User: The target is an anti-sigma factor antagonist from a Planctomycetaceae bacterium: MSNESRITMQNEGDVLILEIQEPRISEGLVIEALSSELEIILQDSKYKKVLLDLHQVELMSSGMLSVLVRLYRELAERNGRFALCGVRPSVQKVFQITRLDQLFRIEPDVIYGISRLNK

The starting nanobody, numbered sequentially along its chain, is: QVQLVESGGGLVQAGGTLKLSCAASGSISSINLMAWYRQAPGKQRELVASILLGFLIEYADSVKGRFTISKDNAENTLYLRMNSLKPEDTAVYYCKAIADIDFDLYQYWGQGTQVTVSS

Predicted starting complex, target first:
């Protein structure tokens, strides 16, 4: 397994911003690596407001959706808030086909994402 | 607030069938995910099956092909039909709901129902 981080962590007040650094999330090994890193970050963190920034993601397979649902469950366990931002049109199709755009709050960018989570 | 009430547990011989029910009441329009979990003696609680937005279904590998999750939207009742039961399915089964209330995520649990599978 790679030792290199695929996720950049930043904070804006009480919002944890997680920027995905992988442009193509289509292989099982990439998805498993992202899943493992996200689990570690959230287990070690007590943030209740999480923004996942996908602006660098050009391609995402449906296999990543189970990881996103697990994040949703984790934030529910904390009585928290979860949002996505920066979803490109090509990636938006994955959410639309699966109807997960009805579940996730998807904002244009980090600024709108932070505003949503603070409302 | 959401209240969840499980029923349908009991003692059954290996190879048998049980159907669990979970009636949801209260602020049910905000529920996005319902699930069955189980906790065997000496083990941690684990996901058995989930249904997201009423249609996106996920099963634990150990129950695939034997268990079927479904939801009656008119009665707001979640079901778990368990076929080909094995002694290792013995556990307390819990119903869980995740609600999105004004962008805050909440989880709710039922009190659990005992399933015992004898050899």
């Amino acid at each position: 397994m790679s030792n290199e981080s695929r996720i950049t962590m930043q904070n804006e007040g009480d919002v944890l911003i997680l920027e995905i650094q992988e442009p193509r999330i289509s292989e099982g090994l990439v998805i498993e690596a992202l899943s493992s890193e996200l689990e570690i970050i959230l287990q070690d963190s007590k943030y209740k407001k999480v923004l996942l920034d996908l602006h660098q993601v050009e391609l995402m397979s449906s296999g990543m959706l189970s990881v996103l649902v697990r994040l949703y469950r984790e934030l529910a366990e904390r009585n928290g808030r979860f949002a996505l931002c920066g979803v490109r049109p090509s990636v938006q199709k994955v959410f639309q086909i699966t109807r997960l755009d009805q579940l996730f709050r998807i904002e244009p960018d980090v600024i709108y994402g932070i505003s949503r989570l603070n409302k | 607030q959401v209240q969840l009430v499980e029923s349908g547990g009991g003692l059954v011989q290996a190879g048998g069938t049980l159907k669990l029910s979970c009636a949801a009441s209260g602020s049910i329009s905000s529920i996005n995910l319902m699930a069955w979990y189980r906790q065997a003696p000496g083990k941690q609680r684990e996901l058995v099956a989930s249904i997201l937005l009423g249609f996106l279904i996920e099963y634990a590998d150990s129950v695939k092909g034997r268990f079927t999750i479904s939801k009656d939207n008119a009665e707001n009742t979640l079901y778990l039909r368990m076929n080909s039961l094995k002694p290792e399915d013995t556990a307390v089964y819990y119903c869980k709901a995740i609600a999105d209330i004004d962008f805050d995520l909440y989880q709710y649990w039922g009190q659990g129902t005992q399933v015992t599978v004898s050899s």

Where is the site?

Reply: It centers on the target helix carrying Val69, Tyr72, Arg73 and Ala76, with Leu100, Leu103, Arg81 and Arg105 nearby. All structures and binding effects here are computed, not measured.

User: The first trial mutates the binder's CDR2, where Phe55 rests against target Thr98 and Arg99. How is binding affected by Phe55Ser?

Reply: It isn't, really, in the prediction. Serine only grazes those residues, suggesting the phenyl ring contributes little.

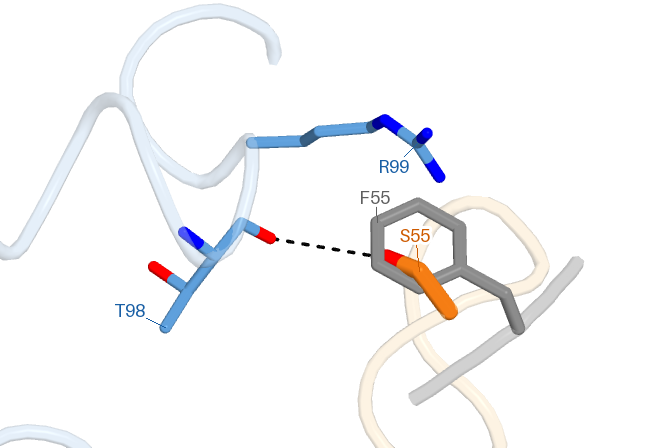
Phe55Ser beside target Thr98 and Arg99, with the old side chain gray, the new one orange and target residues blue. The close-ups each come from a single predicted structure, whose polar contacts are dashed; a bond that most other predictions lack is treated as absent in the text.

User: Leu33 in CDR1 leans on target Arg73. What would you expect Leu33Ile to do to binding?

Reply: Probably weaken it. Isoleucine touches target Tyr72 as well, but binder Leu52, Phe55 and Ile98 each lose a contact. Branching near the backbone may disturb the neighbors.

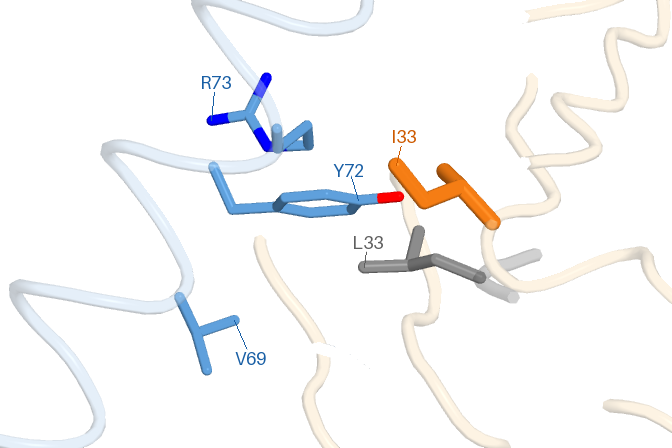
Leu33Ile with target Val69, Tyr72 and Arg73.

User: Back to Phe55, against target Thr98 and Arg99. What's the verdict on Phe55Asn?

Reply: Indifferent: no real predicted change. Like serine, asparagine hardly reaches either residue.

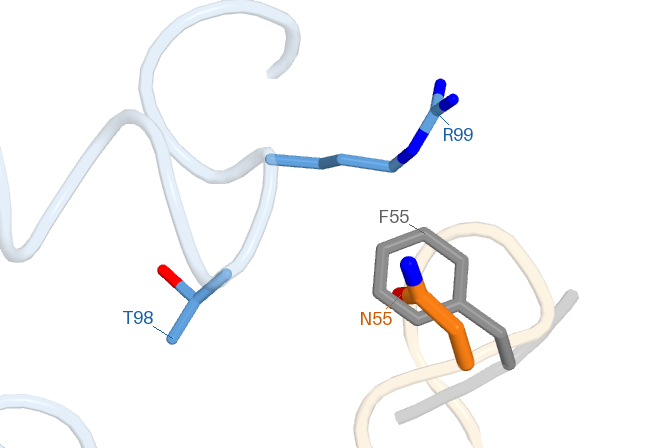
Phe55Asn with target Thr98 and Arg99.

User: Does Phe55Trp, at that same spot, make the binder less effective?

Reply: No, it is predicted to be far more effective, and becomes the incumbent, the best design so far. Tryptophan lies against target Thr98, and binder Phe103 gains target Phe82. The broader ring may bury more surface, though the contacts hardly explain so large a gain.

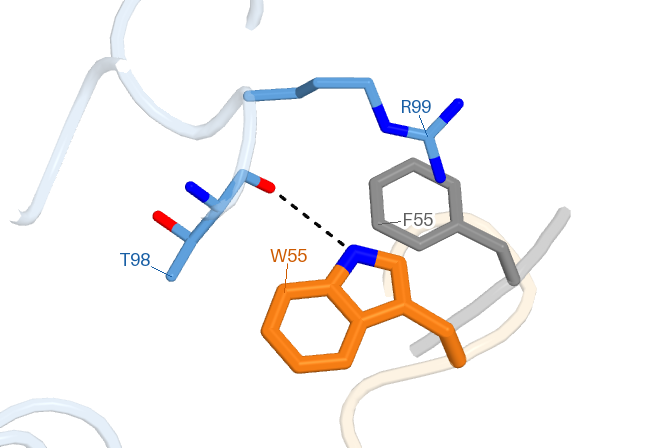
Phe55Trp with target Thr98 and Arg99.

User: Ser30 in CDR1 has no steady contact, while Gln107 in CDR3 touches target Glu77. Is the Ser30Gly plus Gln107Asn variant tighter or looser than the incumbent?

Reply: Looser, as modelled. Gly30 stays out of contact, and Asn107 hydrogen-bonds to the backbone of target Ala76. However, binder Asn32 and Leu105 lose hydrogen bonds to target Tyr72 and Gly80, respectively. Neither mutation can be blamed alone.

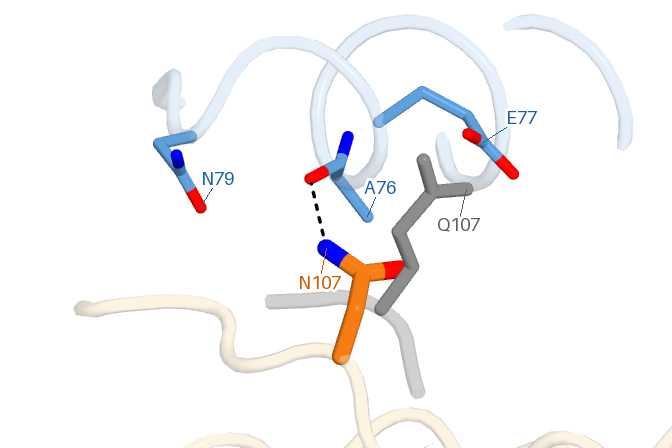
Gln107Asn with target Ala76, Glu77 and Asn79.

User: Glu58 in CDR2 touches target Ser66 and forms a salt bridge with Arg73. How does Glu58Ser affect binding?

Reply: Very negatively, by prediction. The complex can no longer be placed with confidence. Serine is short and uncharged, so losing the salt bridge is the likely cause.

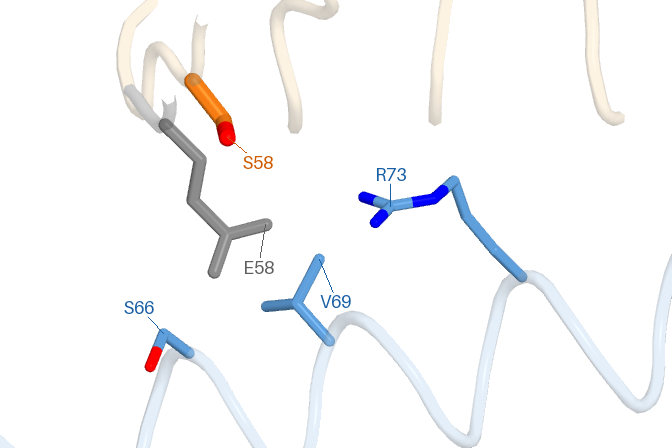
Glu58Ser with target Ser66, Val69 and Arg73.

User: Phe103 in CDR3 nestles among target Arg81, Phe82, Arg105, Arg116 and Leu117. What should Phe103Tyr do?

Reply: Probably weaken binding greatly. Tyrosine hydrogen-bonds to target Arg116 but loses Phe82 and Leu117. The hydroxyl seems ill-suited to a spot lined by hydrophobic groups and arginine stems.

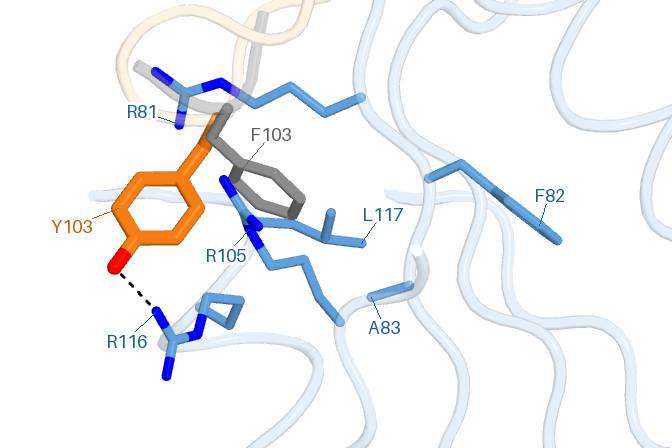
Phe103Tyr with target Arg81, Phe82, Arg105, Arg116 and Leu117.

User: Asp100 in CDR3 pairs with target Arg105. What's the verdict on Asp100Ser?

Reply: Unfavorable: weaker predicted binding. Serine merely brushes target Tyr72, and binder Phe103 loses target Phe82 and Leu117. The salt bridge may help hold the loop in place.

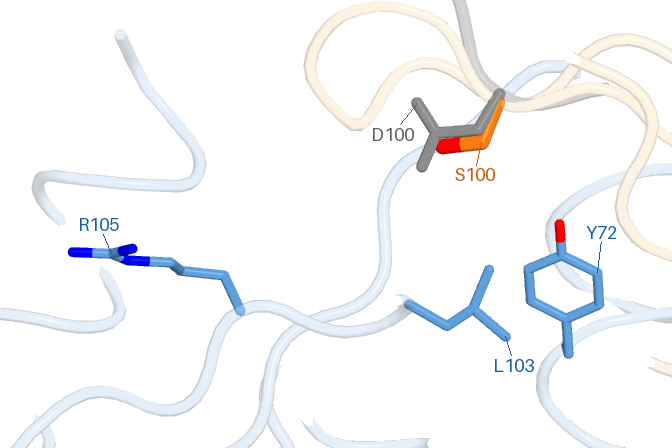
Asp100Ser with target Tyr72, Leu103 and Arg105.

User: Leu105 in CDR3 contacts target Tyr72, Leu75, Ala76 and Gly80, and its backbone bonds to Asn79 and Gly80. Does Leu105Glu make the binder less effective?

Reply: Yes, far less in the prediction, which yields no reliable arrangement of the complex. Burying a charge in this largely nonpolar patch is probably costly.

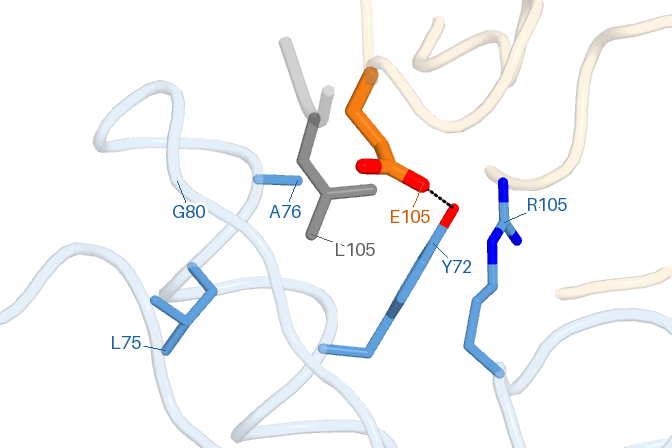
Leu105Glu with target Tyr72, Leu75, Ala76, Gly80 and Arg105.

User: Tyr106 in CDR3 only skims target Ala76 and Asn79. Is Tyr106Ser tighter or looser?

Reply: Neither; computed affinity about matches the incumbent's. Serine skims the same residues, so the ring looks dispensable.

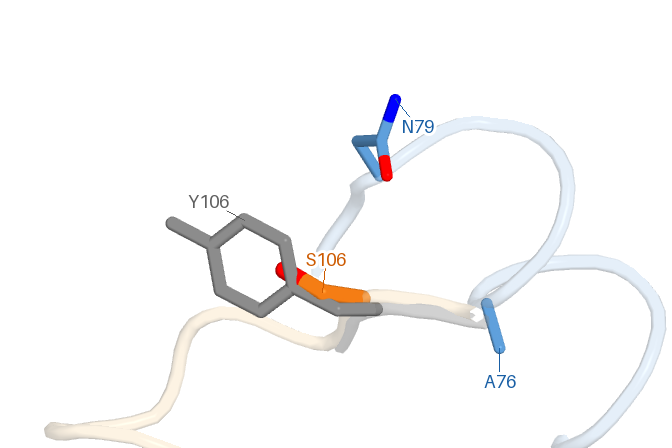
Tyr106Ser with target Ala76 and Asn79.

User: And how is binding affected by Tyr106Phe, at that same light contact?

Reply: Hardly at all, as modelled. Phenylalanine just grazes target Asn79, suggesting the hydroxyl matters little too.

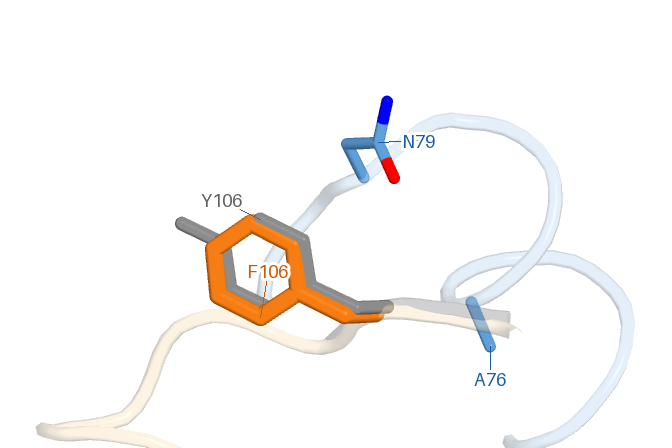
Tyr106Phe with target Ala76 and Asn79.

User: Leu105 fills the patch around target Tyr72, Leu75 and Ala76, and Gln107 touches target Glu77. What would you expect from Leu105Ile with Gln107Asn?

Reply: Probably stronger binding, and this pair becomes the incumbent. Ile105 sits against target Ala76 and Asn79, keeping the backbone bond to Asn79. Asn107 bonds to the backbone of target Ala76, while binder Tyr37 and Phe103 gain hydrogen bonds to target Glu77 and Arg81, respectively. These may outweigh lost packing on Tyr72 and Leu75, but neither mutation is tested alone.

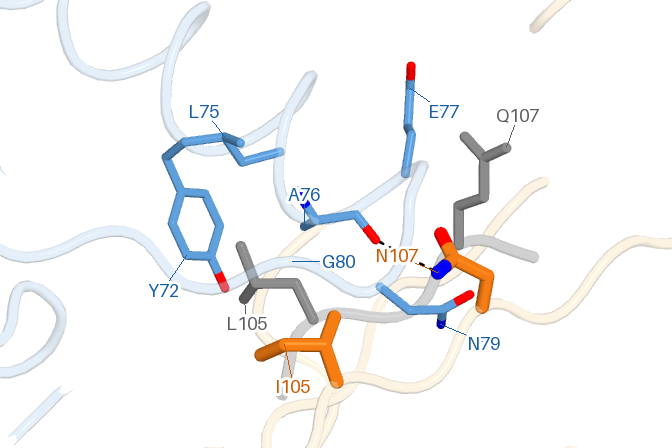
Leu105Ile and Gln107Asn with target Tyr72, Leu75, Ala76, Glu77, Asn79 and Gly80.

User: Phe103 now contacts target Arg81, Arg105, Arg116 and Leu117. What's the verdict on Phe103His?

Reply: Very unfavorable: much weaker predicted binding. Histidine hydrogen-bonds to target Arg105 but loses the other partners. A smaller, polar ring probably fills the space poorly.

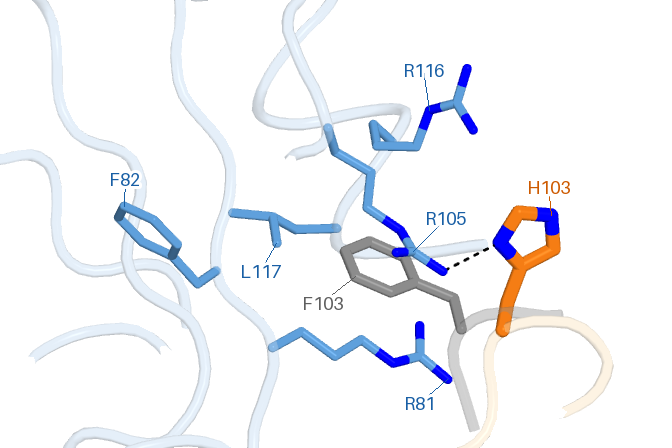
Phe103His with target Arg81, Phe82, Arg105, Arg116 and Leu117.

User: Glu58 still pairs with target Arg73. Does Glu58Arg make the binder less effective?

Reply: Yes, far less, by prediction. Arginine makes only glancing contact with target Ser66. The salt bridge is gone, as with serine, and nearby target Arg70 and Arg73 presumably repel the new charge.

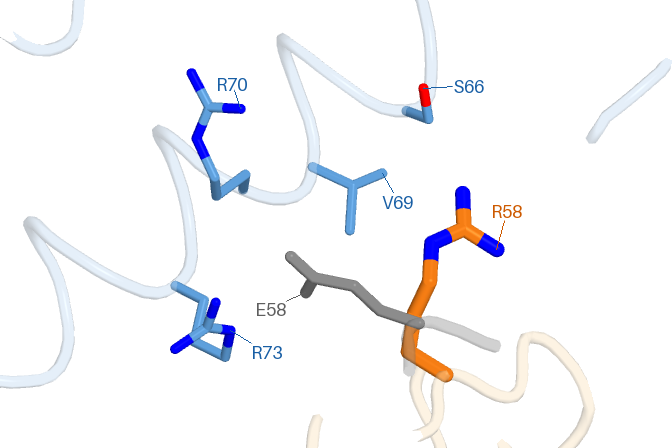
Glu58Arg with target Ser66, Val69, Arg70 and Arg73.

User: Leu33 rests on target Arg73, and Ile105 on target Ala76 and Asn79. Is Leu33Glu with Ile105His tighter or looser?

Reply: Much looser, as computed. Glu33 forms a salt bridge with target Arg73 and His105 bonds to target Tyr72, but the binder shifts, and its Tyr37, Leu56 and Ile98 lose contacts. The new polar links apparently don't repay the lost fit, though either mutation could be responsible.

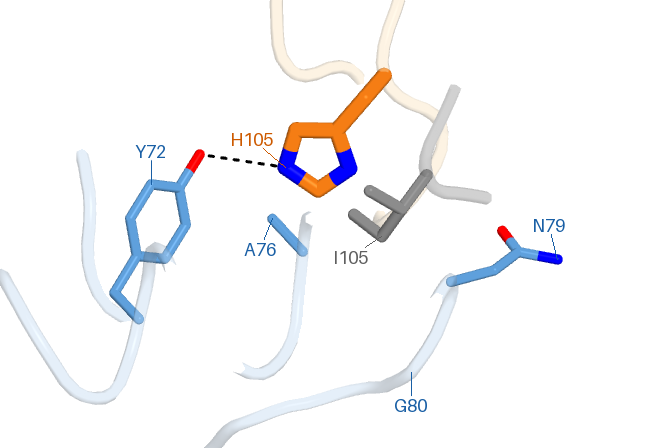
Ile105His with target Tyr72, Ala76, Asn79 and Gly80.

User: Leu52 in CDR2 sits against target Val69, Tyr72 and Leu103. How does Leu52Met affect binding?

Reply: Positively, in the prediction, making this the incumbent. Methionine keeps the same partners, binder Asn32 regains its hydrogen bond to target Tyr72, and binder Leu56 reaches target Val69. A flexible, unbranched chain may let the hydrophobic cluster settle better.

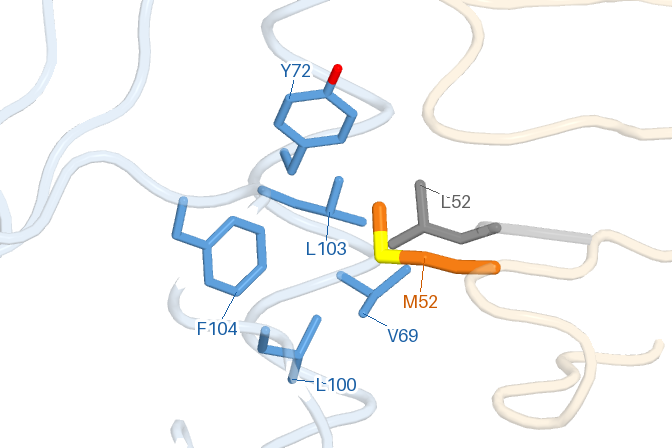
Leu52Met with target Val69, Tyr72, Leu100, Leu103 and Phe104.

User: Phe103 remains among target Arg81, Arg105, Arg116 and Leu117. What would Phe103Tyr do in this incumbent?

Reply: Probably weaken binding, though less sharply than before. Tyrosine reaches target Ala83 and Lys119 and hydrogen-bonds to Glu107, but its ring leaves Arg81. Again, accommodating the hydroxyl seems to cost more than its bond returns.

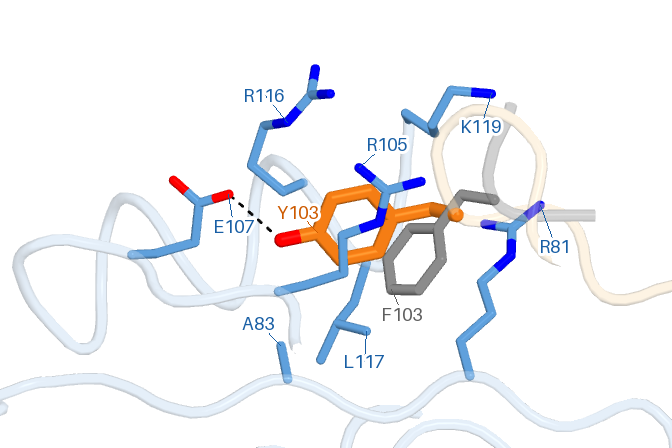
Phe103Tyr with target Arg81, Ala83, Arg105, Glu107, Arg116, Leu117 and Lys119.

User: Leu56 in CDR2 covers target Val69 and Leu100. What's the verdict on Leu56Arg?

Reply: Very unfavorable: much weaker predicted binding. Arginine bonds to target Ser66 and keeps Leu100 but loses Val69, while binder Lys96 loses its salt bridge to target Glu77. A charge likely disrupts this hydrophobic cluster.

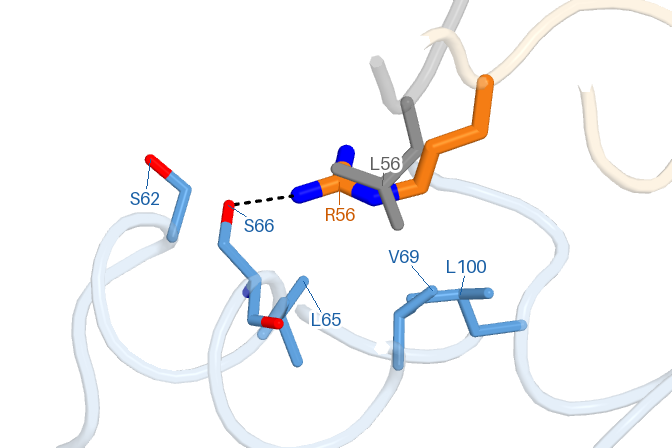
Leu56Arg with target Ser62, Leu65, Ser66, Val69 and Leu100.

User: Which design is best overall?

Reply: The one carrying Leu52Met, Phe55Trp, Leu105Ile and Gln107Asn, which has a confidently modelled interface and is predicted to bind far better than the start: QVQLVESGGGLVQAGGTLKLSCAASGSISSINLMAWYRQAPGKQRELVASIMLGWLIEYADSVKGRFTISKDNAENTLYLRMNSLKPEDTAVYYCKAIADIDFDIYNYWGQGTQVTVSS

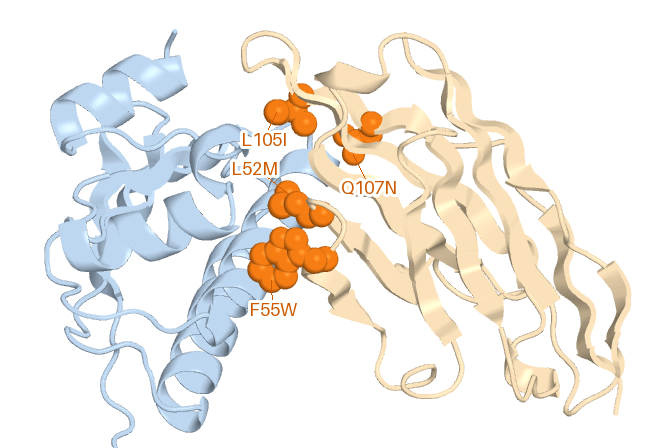
The final complex, with the target pale blue, the binder pale orange and the changed side chains as orange spheres.

User: What does this target want from a binder?

Reply: The predictions favor hydrophobic packing flanked by acidic side chains. In CDR2, that means Met52 and Leu56 over the patch formed by target Val69, Leu100 and Leu103, and Trp55 against target Thr98. Binder Glu58 and Asp100 supply negative charges for target Arg73 and Arg105.

In CDR3, they favor phenylalanine at 103 and an aliphatic residue at 105, with Ile105 and Asn107 supported only as a pair. Leucine is the best option tried at binder position 33, while 106 tolerates either serine or an aromatic ring.

They disfavor removing either acid, putting charges at binder positions 56 or 105, and using more polar rings at 103. Here, a new hydrogen bond often fails to compensate for lost packing.